Substitutions in an antibody Fv directed at KhpA

The target was the bacterial RNA-binding protein KhpA: MKPLLEHMVKALVDHPDEIQVKEVIEGQTLRLQLFVHTDDIGKVIGKQGKTARAIRTVLSAAPSPHKRVQLDIME

The starting Fv, numbered sequentially along each chain, was: VH: QVQLVQSGAEVKKPGSSVKVSCKASGYTFTSYSIHWVRQAPGQGLEWIGVIYPNFYASAYNQKFKGRATITADKSTSTAYMELSSLRSEDTAVYYCARRDYIRYPRERYEVVWGQGTLVTVSS VL: QIQLTQSPSSLSASVGDRVTITCSASSSVWYMYWYQQKPGKAPKAWIYKTSNLASGVPSRFSGSGSGTDYTLTISSLQPEDFATYYCQQSDLTTSTFGGGTKVEIK

Co-folded model of the target and the binder:
Amino acid sequence: MKPLLEHMVKALVDHPDEIQVKEVIEGQTLRLQLFVHTDDIGKVIGKQGKTARAIRTVLSAAPSPHKRVQLDIME
Amino acid sequence: QVQLVQSGAEVKKPGSSVKVSCKASGYTFTSYSIHWVRQAPGQGLEWIGVIYPNFYASAYNQKFKGRATITADKSTSTAYMELSSLRSEDTAVYYCARRDYIRYPRERYEVVWGQGTLVTVSS
Amino acid sequence: QIQLTQSPSSLSASVGDRVTITCSASSSVWYMYWYQQKPGKAPKAWIYKTSNLASGVPSRFSGSGSGTDYTLTISSLQPEDFATYYCQQSDLTTSTFGGGTKVEIK
């Protein structure tokens, strides 16, 4: 899941080297914590949040050993 | 000095809409988010949503999805929050706020608030 | 959507008392933020990223916690600390406030 998220976000941003993804397992949930350069925040969220929703949809559809995958887009 | 100045108080009838403005000065408008928060009389704080003006990216509290619209105008450094289908429960003080982004170490953290806009919904 | 439950909803305390306010999240969060609000005024940022004091906040305030359980503590209550305190969880696309804790003069 971490490489998939990194791949998608690197295609969206101007500062791909500033991307950080942390994984945390809480019970049956994989939580992904995404950090991006402050200039790229709008590119990841998108107008009316459409880009962030698309990213979450792809993550929820991808094969995973975890029951749930959750994306937190961090400040 | 960073300042957020909001539009004046409004009295509205149920079923109508209100649009509150928030004019920013003293900083680069496109470099920070603007949040909207309301507080009904005697009640707590309630987050409405956020706009990231650089790309007009926005997100909303699900409670207000379909009724709230948050926009920005880069040329006037002004954010707007519009709430439609007003009910008496929407009577509140509406605040805009600029939050610092802190991804890297910083010496200071602050939130700059507008003065608030009272919206009263009554028949 | 993550719900935040503050406890207590109100308390009465004397100057000099140690005061502890709790905030419980319905699911795990990364950080907790705290705000102070006095009547008729906009809230002020008070504690950010769980334990860091915002600009101008006195050192008698502290924040702690992880997962679902967070606290704000005042080591020795002062007259200017009588206010309502709100916790907040947030990321870039979502945010929730707690219901508030009103700290009053005993």

All structures and outcomes described here were computed predictions, and none was measured experimentally.

The first step was light-chain D91G. The aspartate had formed a salt bridge with target Arg56, lain near Asp72, and both touched Ile73 and hydrogen-bonded to its backbone. The substitution was predicted to destabilize the complex greatly. No reliable binding pose emerged, probably because glycine gave up the side-chain contacts and loosened the loop.

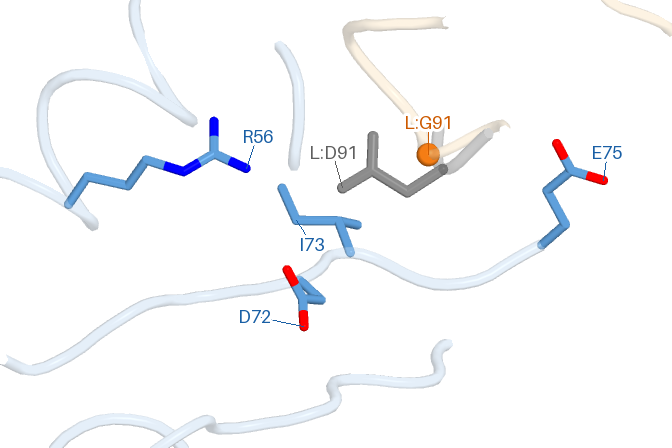
Light-chain D91G is overlaid on the earlier pose, with the old residue in gray, the new in orange, and target Arg56, Asp72, Ile73 and Glu75 in blue. Here and below, any dashes link polar atoms that lie close in one sampled model; the discussion ignores those that don't recur across predictions.

Light-chain Y31K replaced a tyrosine that rested against target Met74. The variant was predicted to bind far more weakly and could not be placed with confidence. A charged lysine was presumably a poor partner for the nonpolar methionine.

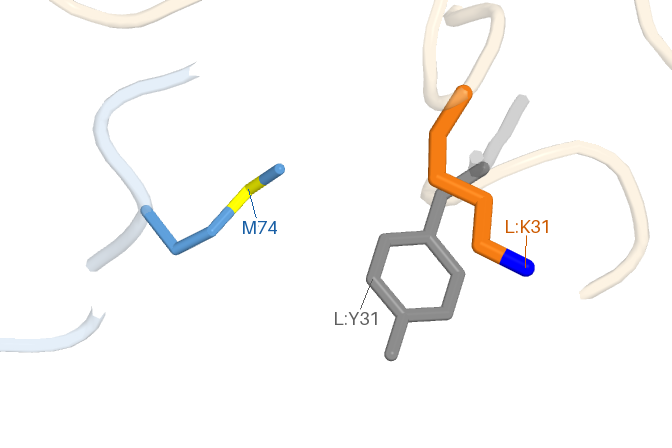
Light-chain Y31K is shown with target Met74.

Heavy-chain S58G altered a serine that hydrogen-bonded to the target backbone, through its hydroxyl at Gln48 and its own backbone at Gly49. This was predicted to be strongly deleterious. The pose became uncertain, suggesting that the hydroxyl, or serine's more restricted backbone, had helped align the two loops.

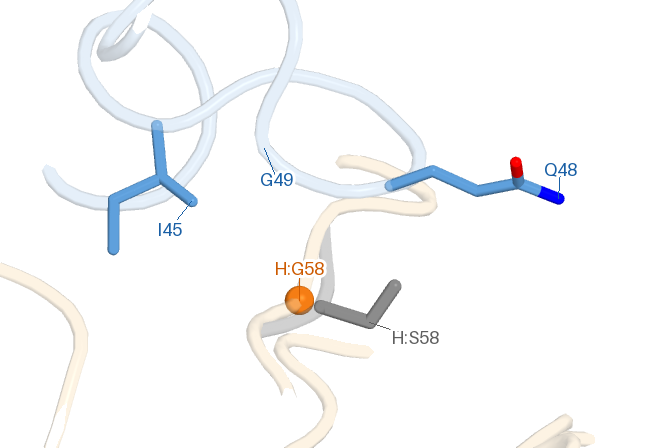
Heavy-chain S58G is overlaid on the earlier pose beside target Ile45, Gln48 and Gly49.

Next came heavy-chain R103Y, at an arginine that donated a hydrogen bond to the backbone of target Val36. Weaker binding was predicted. The tyrosine only grazed target Glu75, and its rigid ring probably could not reproduce the reach and bonding geometry of arginine.

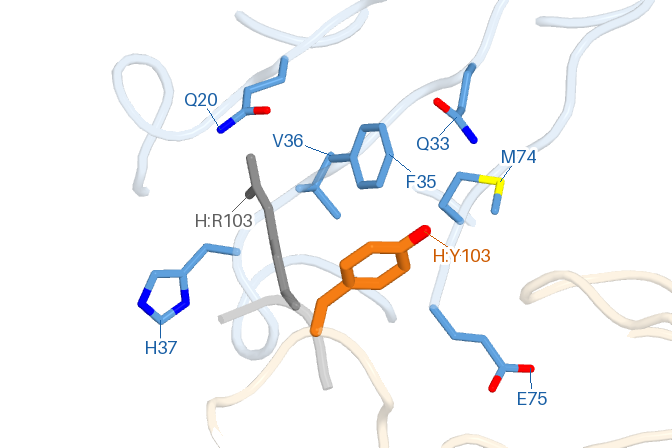
Heavy-chain R103Y is shown with target residues including Phe35, Val36 and Glu75.

Heavy-chain R99I and I102T were made together. Arg99 had formed a salt bridge with target Glu75, which heavy-chain Ile102 merely brushed. The pair was predicted to destabilize the complex severely. No dependable pose remained, and the effects of the two substitutions could not be separated.

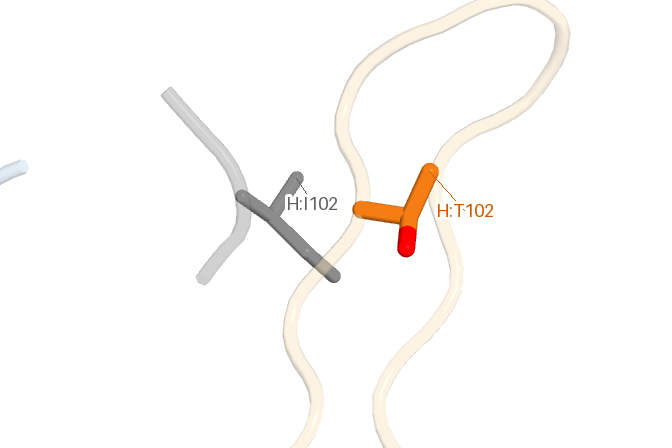
Heavy-chain I102T is shown with no target residue near enough to draw.

Another step combined heavy-chain Y56T with light-chain L92K. The tyrosine had only skimmed target Lys47 and Gln48, whereas the leucine nestled among target Ile41, Ile73, Met74 and Glu75 and shared a backbone hydrogen bond with Ile73. Binding was predicted to be much weaker, with no convincing pose. Placing a charge in the leucine's largely nonpolar site seemed the likelier cause, although it was not tested alone.

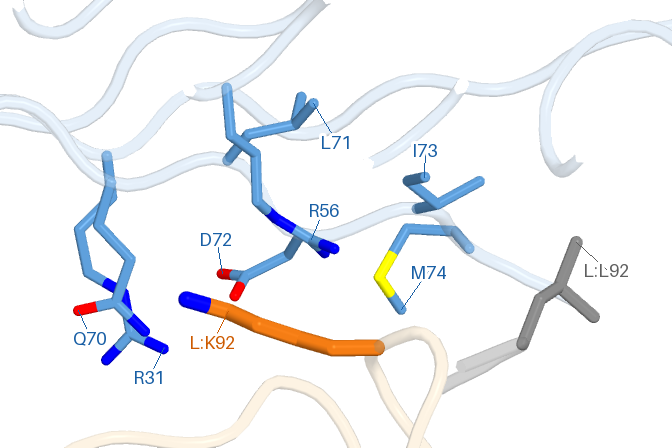
Light-chain L92K is overlaid on the earlier pose near target Asp72, Ile73 and Met74.

Light-chain L92Q changed the same leucine, this time alongside heavy-chain I102V at the fringe of target Glu75. The combination was predicted to be highly deleterious, again leaving the pose unresolved. Even an uncharged polar group might therefore have been unsuitable in place of the leucine, though the valine could have contributed.

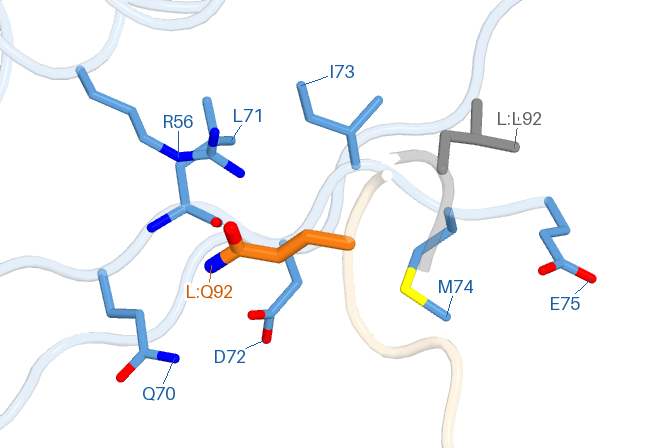
Light-chain L92Q is overlaid on the earlier pose near target Ile73, Met74 and Glu75.

Heavy-chain R99H and light-chain Y31I replaced the partners of target Glu75 and Met74, respectively. Together they were predicted to be neutral, and the starting design remained the incumbent. The histidine made no persistent contact, and the isoleucine lightly touched target Glu75. Heavy-chain Phe55 shifted from target Lys43 toward Asp39 and Ile41, while heavy-chain Tyr52 and Ala57 lost some packing. Neither the arginine's salt bridge nor the light-chain tyrosine's ring appeared indispensable in this combination.

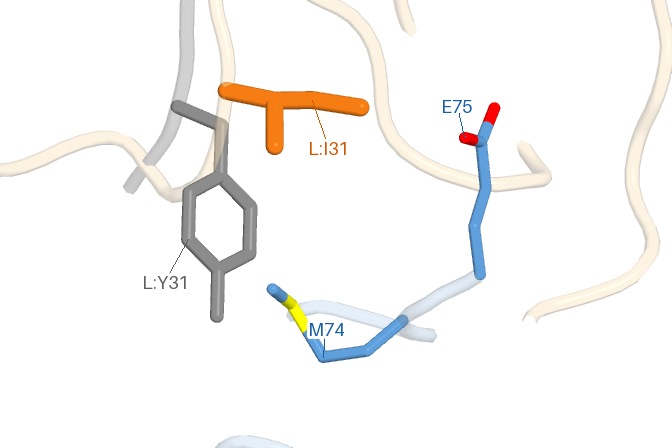
Light-chain Y31I is shown with target Met74 and Glu75.

Heavy-chain F55D exchanged a ring lying against target Gly42 and Lys43 for a carboxylate. The variant was predicted to bind more tightly and became the incumbent. The aspartate kept the Gly42 contact and formed a salt bridge with Lys43, so complementary charge was the likely benefit. Heavy-chain Asn54 gained a hydrogen bond to the backbone of target Asp39, and light-chain Trp30 reached target Arg31, although light-chain Asp91 lost its bond to target Ile73.

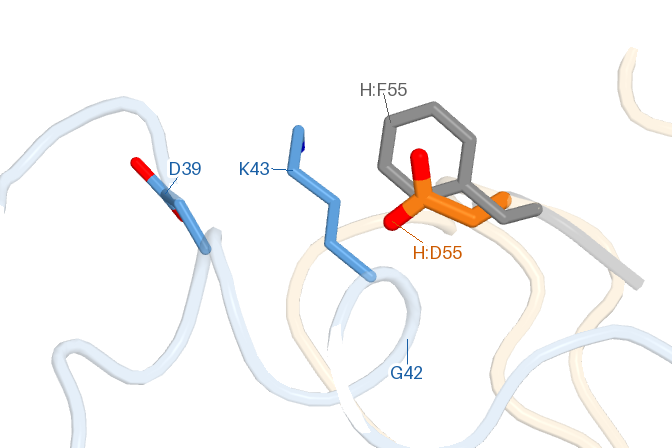
Heavy-chain F55D is shown with target Asp39, Gly42 and Lys43.

On this background, heavy-chain D100H was paired with light-chain D91W. The former aspartate had no lasting target contact, and the latter sat near the like-charged target Asp72. A large destabilization of the complex was predicted, without a trustworthy pose. Any relief of repulsion was apparently outweighed, perhaps by the bulk of tryptophan or by a disturbed heavy-chain loop.

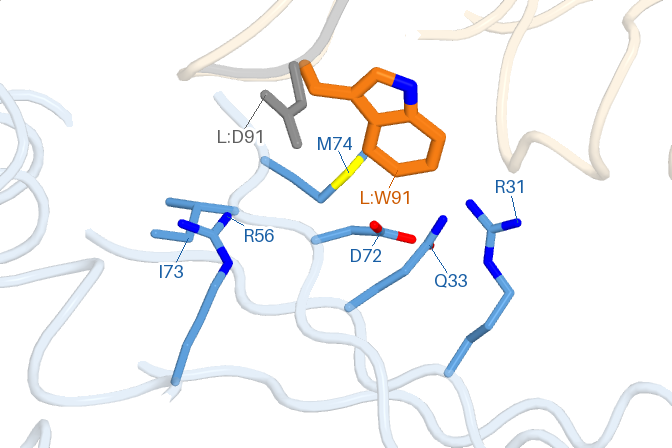
Light-chain D91W is shown with target residues including Arg56, Asp72 and Ile73.

Light-chain S28N modified a serine that hydrogen-bonded to target Glu26 and Arg31. It was predicted to be neutral and was not retained. Asparagine bonded to and leaned against Glu26, and kept the backbone bond to Arg31 while losing the side-chain one, seemingly an even exchange.

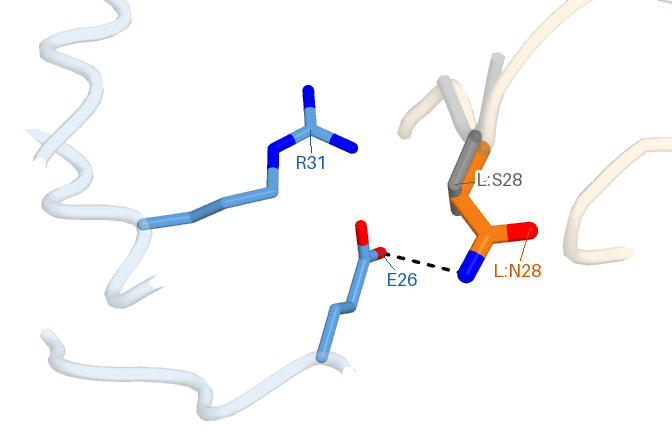
Light-chain S28N is shown with target Glu26 and Arg31.

Heavy-chain R99D reversed the charge of an arginine that had no stable target contact in this incumbent. The Fv was predicted to bind much more weakly, and its placement was uncertain. Lost contacts did not explain the result, but repulsion from nearby target Glu75 or an altered loop shape might have.

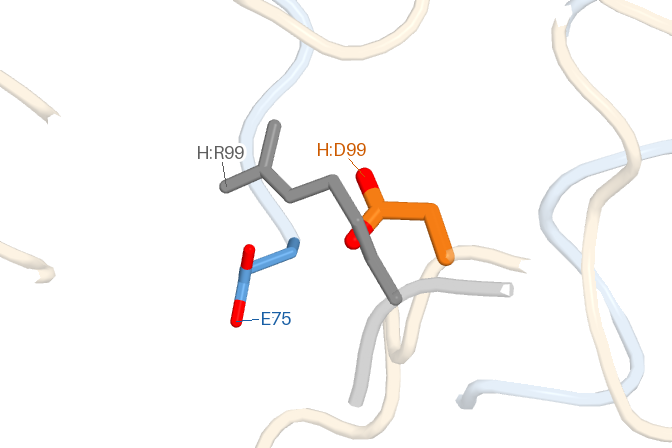
Heavy-chain R99D is shown with target Glu75.

Light-chain W30R replaced a tryptophan that spread across target Val24, Arg31, Gln33, Asp72 and Met74 and hydrogen-bonded to Asp72. The change was predicted to be severely deleterious, and no credible pose was found. Arginine probably could not cover these strands as the broad indole had, and it would have brought positive charge near target Arg31.

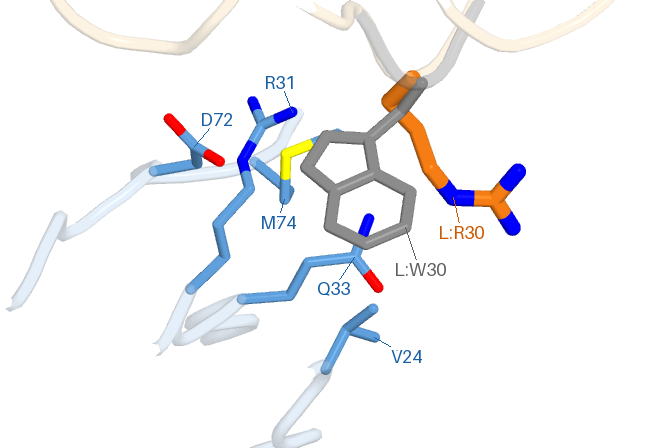
Light-chain W30R is overlaid on the earlier pose with target Val24, Arg31, Gln33, Asp72 and Met74.

Heavy-chain A57T enlarged an alanine seated against target Gly42, Ile45 and Gly46. This was predicted to destabilize the complex greatly. Threonine still touched Gly42 and Ile45 but not Gly46, which also lost a backbone bond to heavy-chain Ser58. Heavy-chain Asp55 parted from target Gly42 and Lys43. The branched side chain seemed to have wedged the loop away from a surface whose glycines allowed a very close approach.

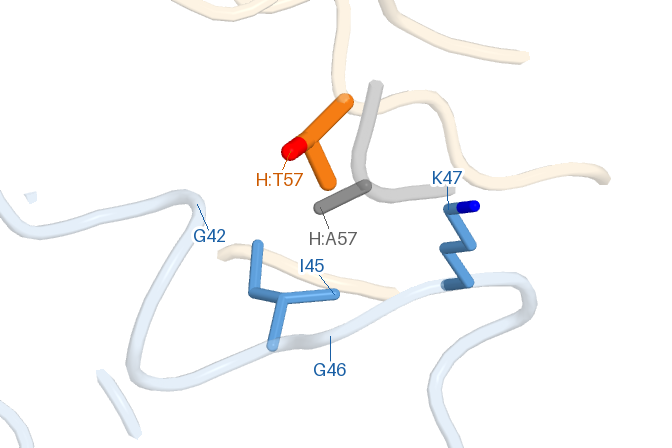
Heavy-chain A57T is shown with target Gly42, Ile45, Gly46 and Lys47.

Light-chain S28D returned to the serine bonded to target Glu26 and Arg31. The variant was predicted to bind more weakly. Those bonds disappeared and the aspartate lay close to Glu26, which suggested charge repulsion, since the similarly sized asparagine had been tolerated. Heavy-chain Ile102 and Arg103 also lost their contacts with target Glu75 and Val36, respectively.

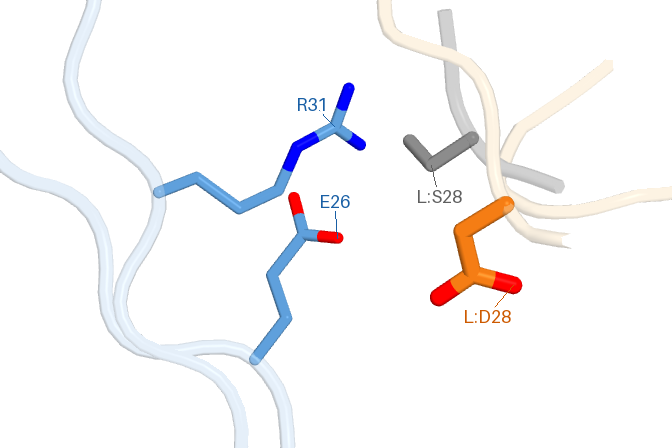
Light-chain S28D is shown with target Glu26 and Arg31.

The following step joined heavy-chain N54K to light-chain T93L. The asparagine had bonded to the backbone of target Asp39, while the threonine touched target Ile45 and hydrogen-bonded to Arg56. The pair was predicted to stabilize the complex, and both were carried forward. Lysine formed a salt bridge with Asp39, and leucine lay against target Ala52 and Arg56. Heavy-chain Ser33 and His35 gained hydrogen bonds to target Glu75 as some contacts elsewhere lapsed. Charge pairing, nonpolar contact with the helix, or both could have been responsible.

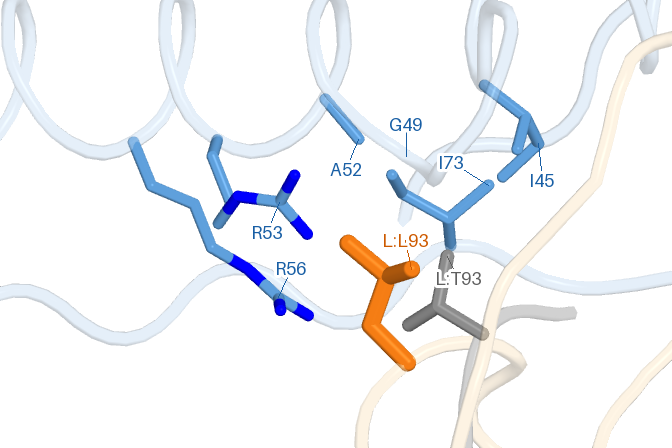
Light-chain T93L is shown with target residues including Ile45, Ala52 and Arg56.

Heavy-chain S33L then replaced the serine newly bonded to target Glu75. It was predicted to be beneficial and entered the incumbent. Leucine fitted against target Ile41 and Glu75, probably burying enough nonpolar surface to repay the lost hydrogen bond. Heavy-chain Tyr52 gained a bond to the backbone of target Thr38, and light-chain Tyr31 one to target Gln33, although heavy-chain Ile102 lost a backbone bond to target Glu75.

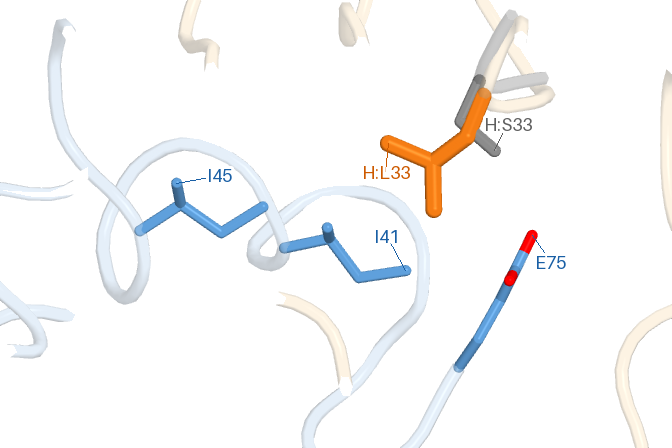
Heavy-chain S33L is shown with target Ile41, Ile45 and Glu75.

Heavy-chain K54A was tried with light-chain S28I. By then the lysine made only glancing contact with target Asp39, while the serine bonded to target Glu26 and, through its backbone, to Arg31. The pair was predicted to be deleterious and was set aside. Alanine made no consistent contact, and isoleucine pressed against Glu26 and Arg31, its backbone now bonding to target Gln70. The missing hydroxyl was a plausible cause, but loss of the lysine could not be excluded.

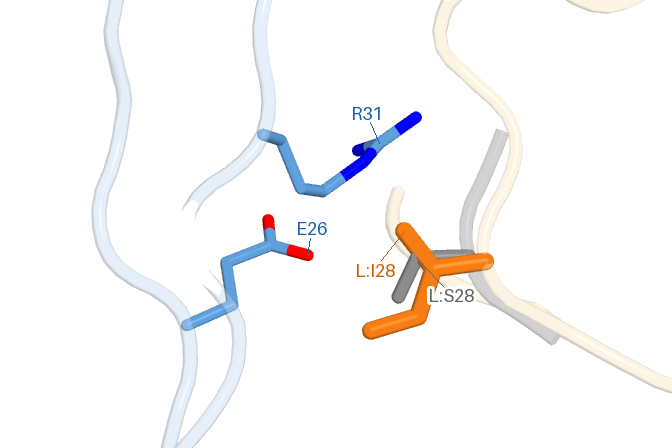
Light-chain S28I is shown with target Glu26 and Arg31.

The best design of the series carried heavy-chain S33L, N54K and F55D with light-chain T93L, and was predicted to bind far more tightly than the start: VH: QVQLVQSGAEVKKPGSSVKVSCKASGYTFTSYLIHWVRQAPGQGLEWIGVIYPKDYASAYNQKFKGRATITADKSTSTAYMELSSLRSEDTAVYYCARRDYIRYPRERYEVVWGQGTLVTVSS VL: QIQLTQSPSSLSASVGDRVTITCSASSSVWYMYWYQQKPGKAPKAWIYKTSNLASGVPSRFSGSGSGTDYTLTISSLQPEDFATYYCQQSDLLTSTFGGGTKVEIK

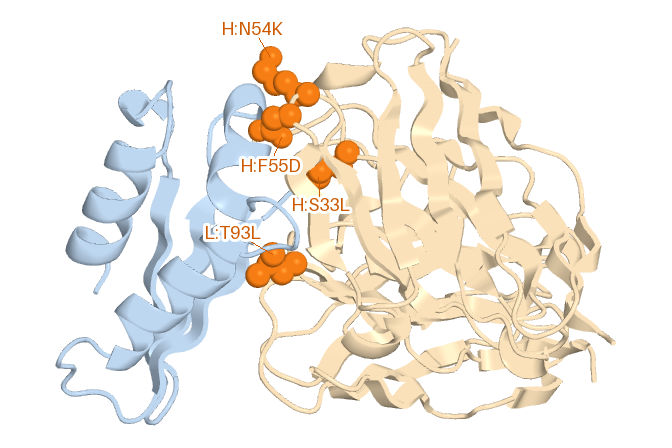
The final complex is shown with the target in pale blue, the Fv in pale orange, and side chains that differ from the start as orange spheres.

Overall, the predictions favored a nonpolar center with polar contacts around it. Light-chain Trp30 covered the target's strands, while leucines at heavy-chain 33 and light-chain 92 and 93 met the surface formed by target Ile41, Ile45, Ala52 and Ile73, although both light-chain leucines were assessed only in paired substitutions. The stretch from target Gly42 to Gly49 favored a small residue at heavy-chain 57 and a hydrogen-bonding serine at 58.

Among polar positions, the predictions favored light-chain Asp91 near target Arg56, heavy-chain Arg103 reaching the backbone of target Val36, and an uncharged hydrogen-bonding residue at light-chain 28. Heavy-chain Asp55, and possibly Lys54, suited the charges of target Lys43 and Asp39, though neither salt bridge persisted in the final model. The predictions argued against glycine at heavy-chain 58 or light-chain 91, added bulk at heavy-chain 57, positive charge at light-chain 30 or 31, acids at light-chain 28 or heavy-chain 99, and probably polar side chains at light-chain 92.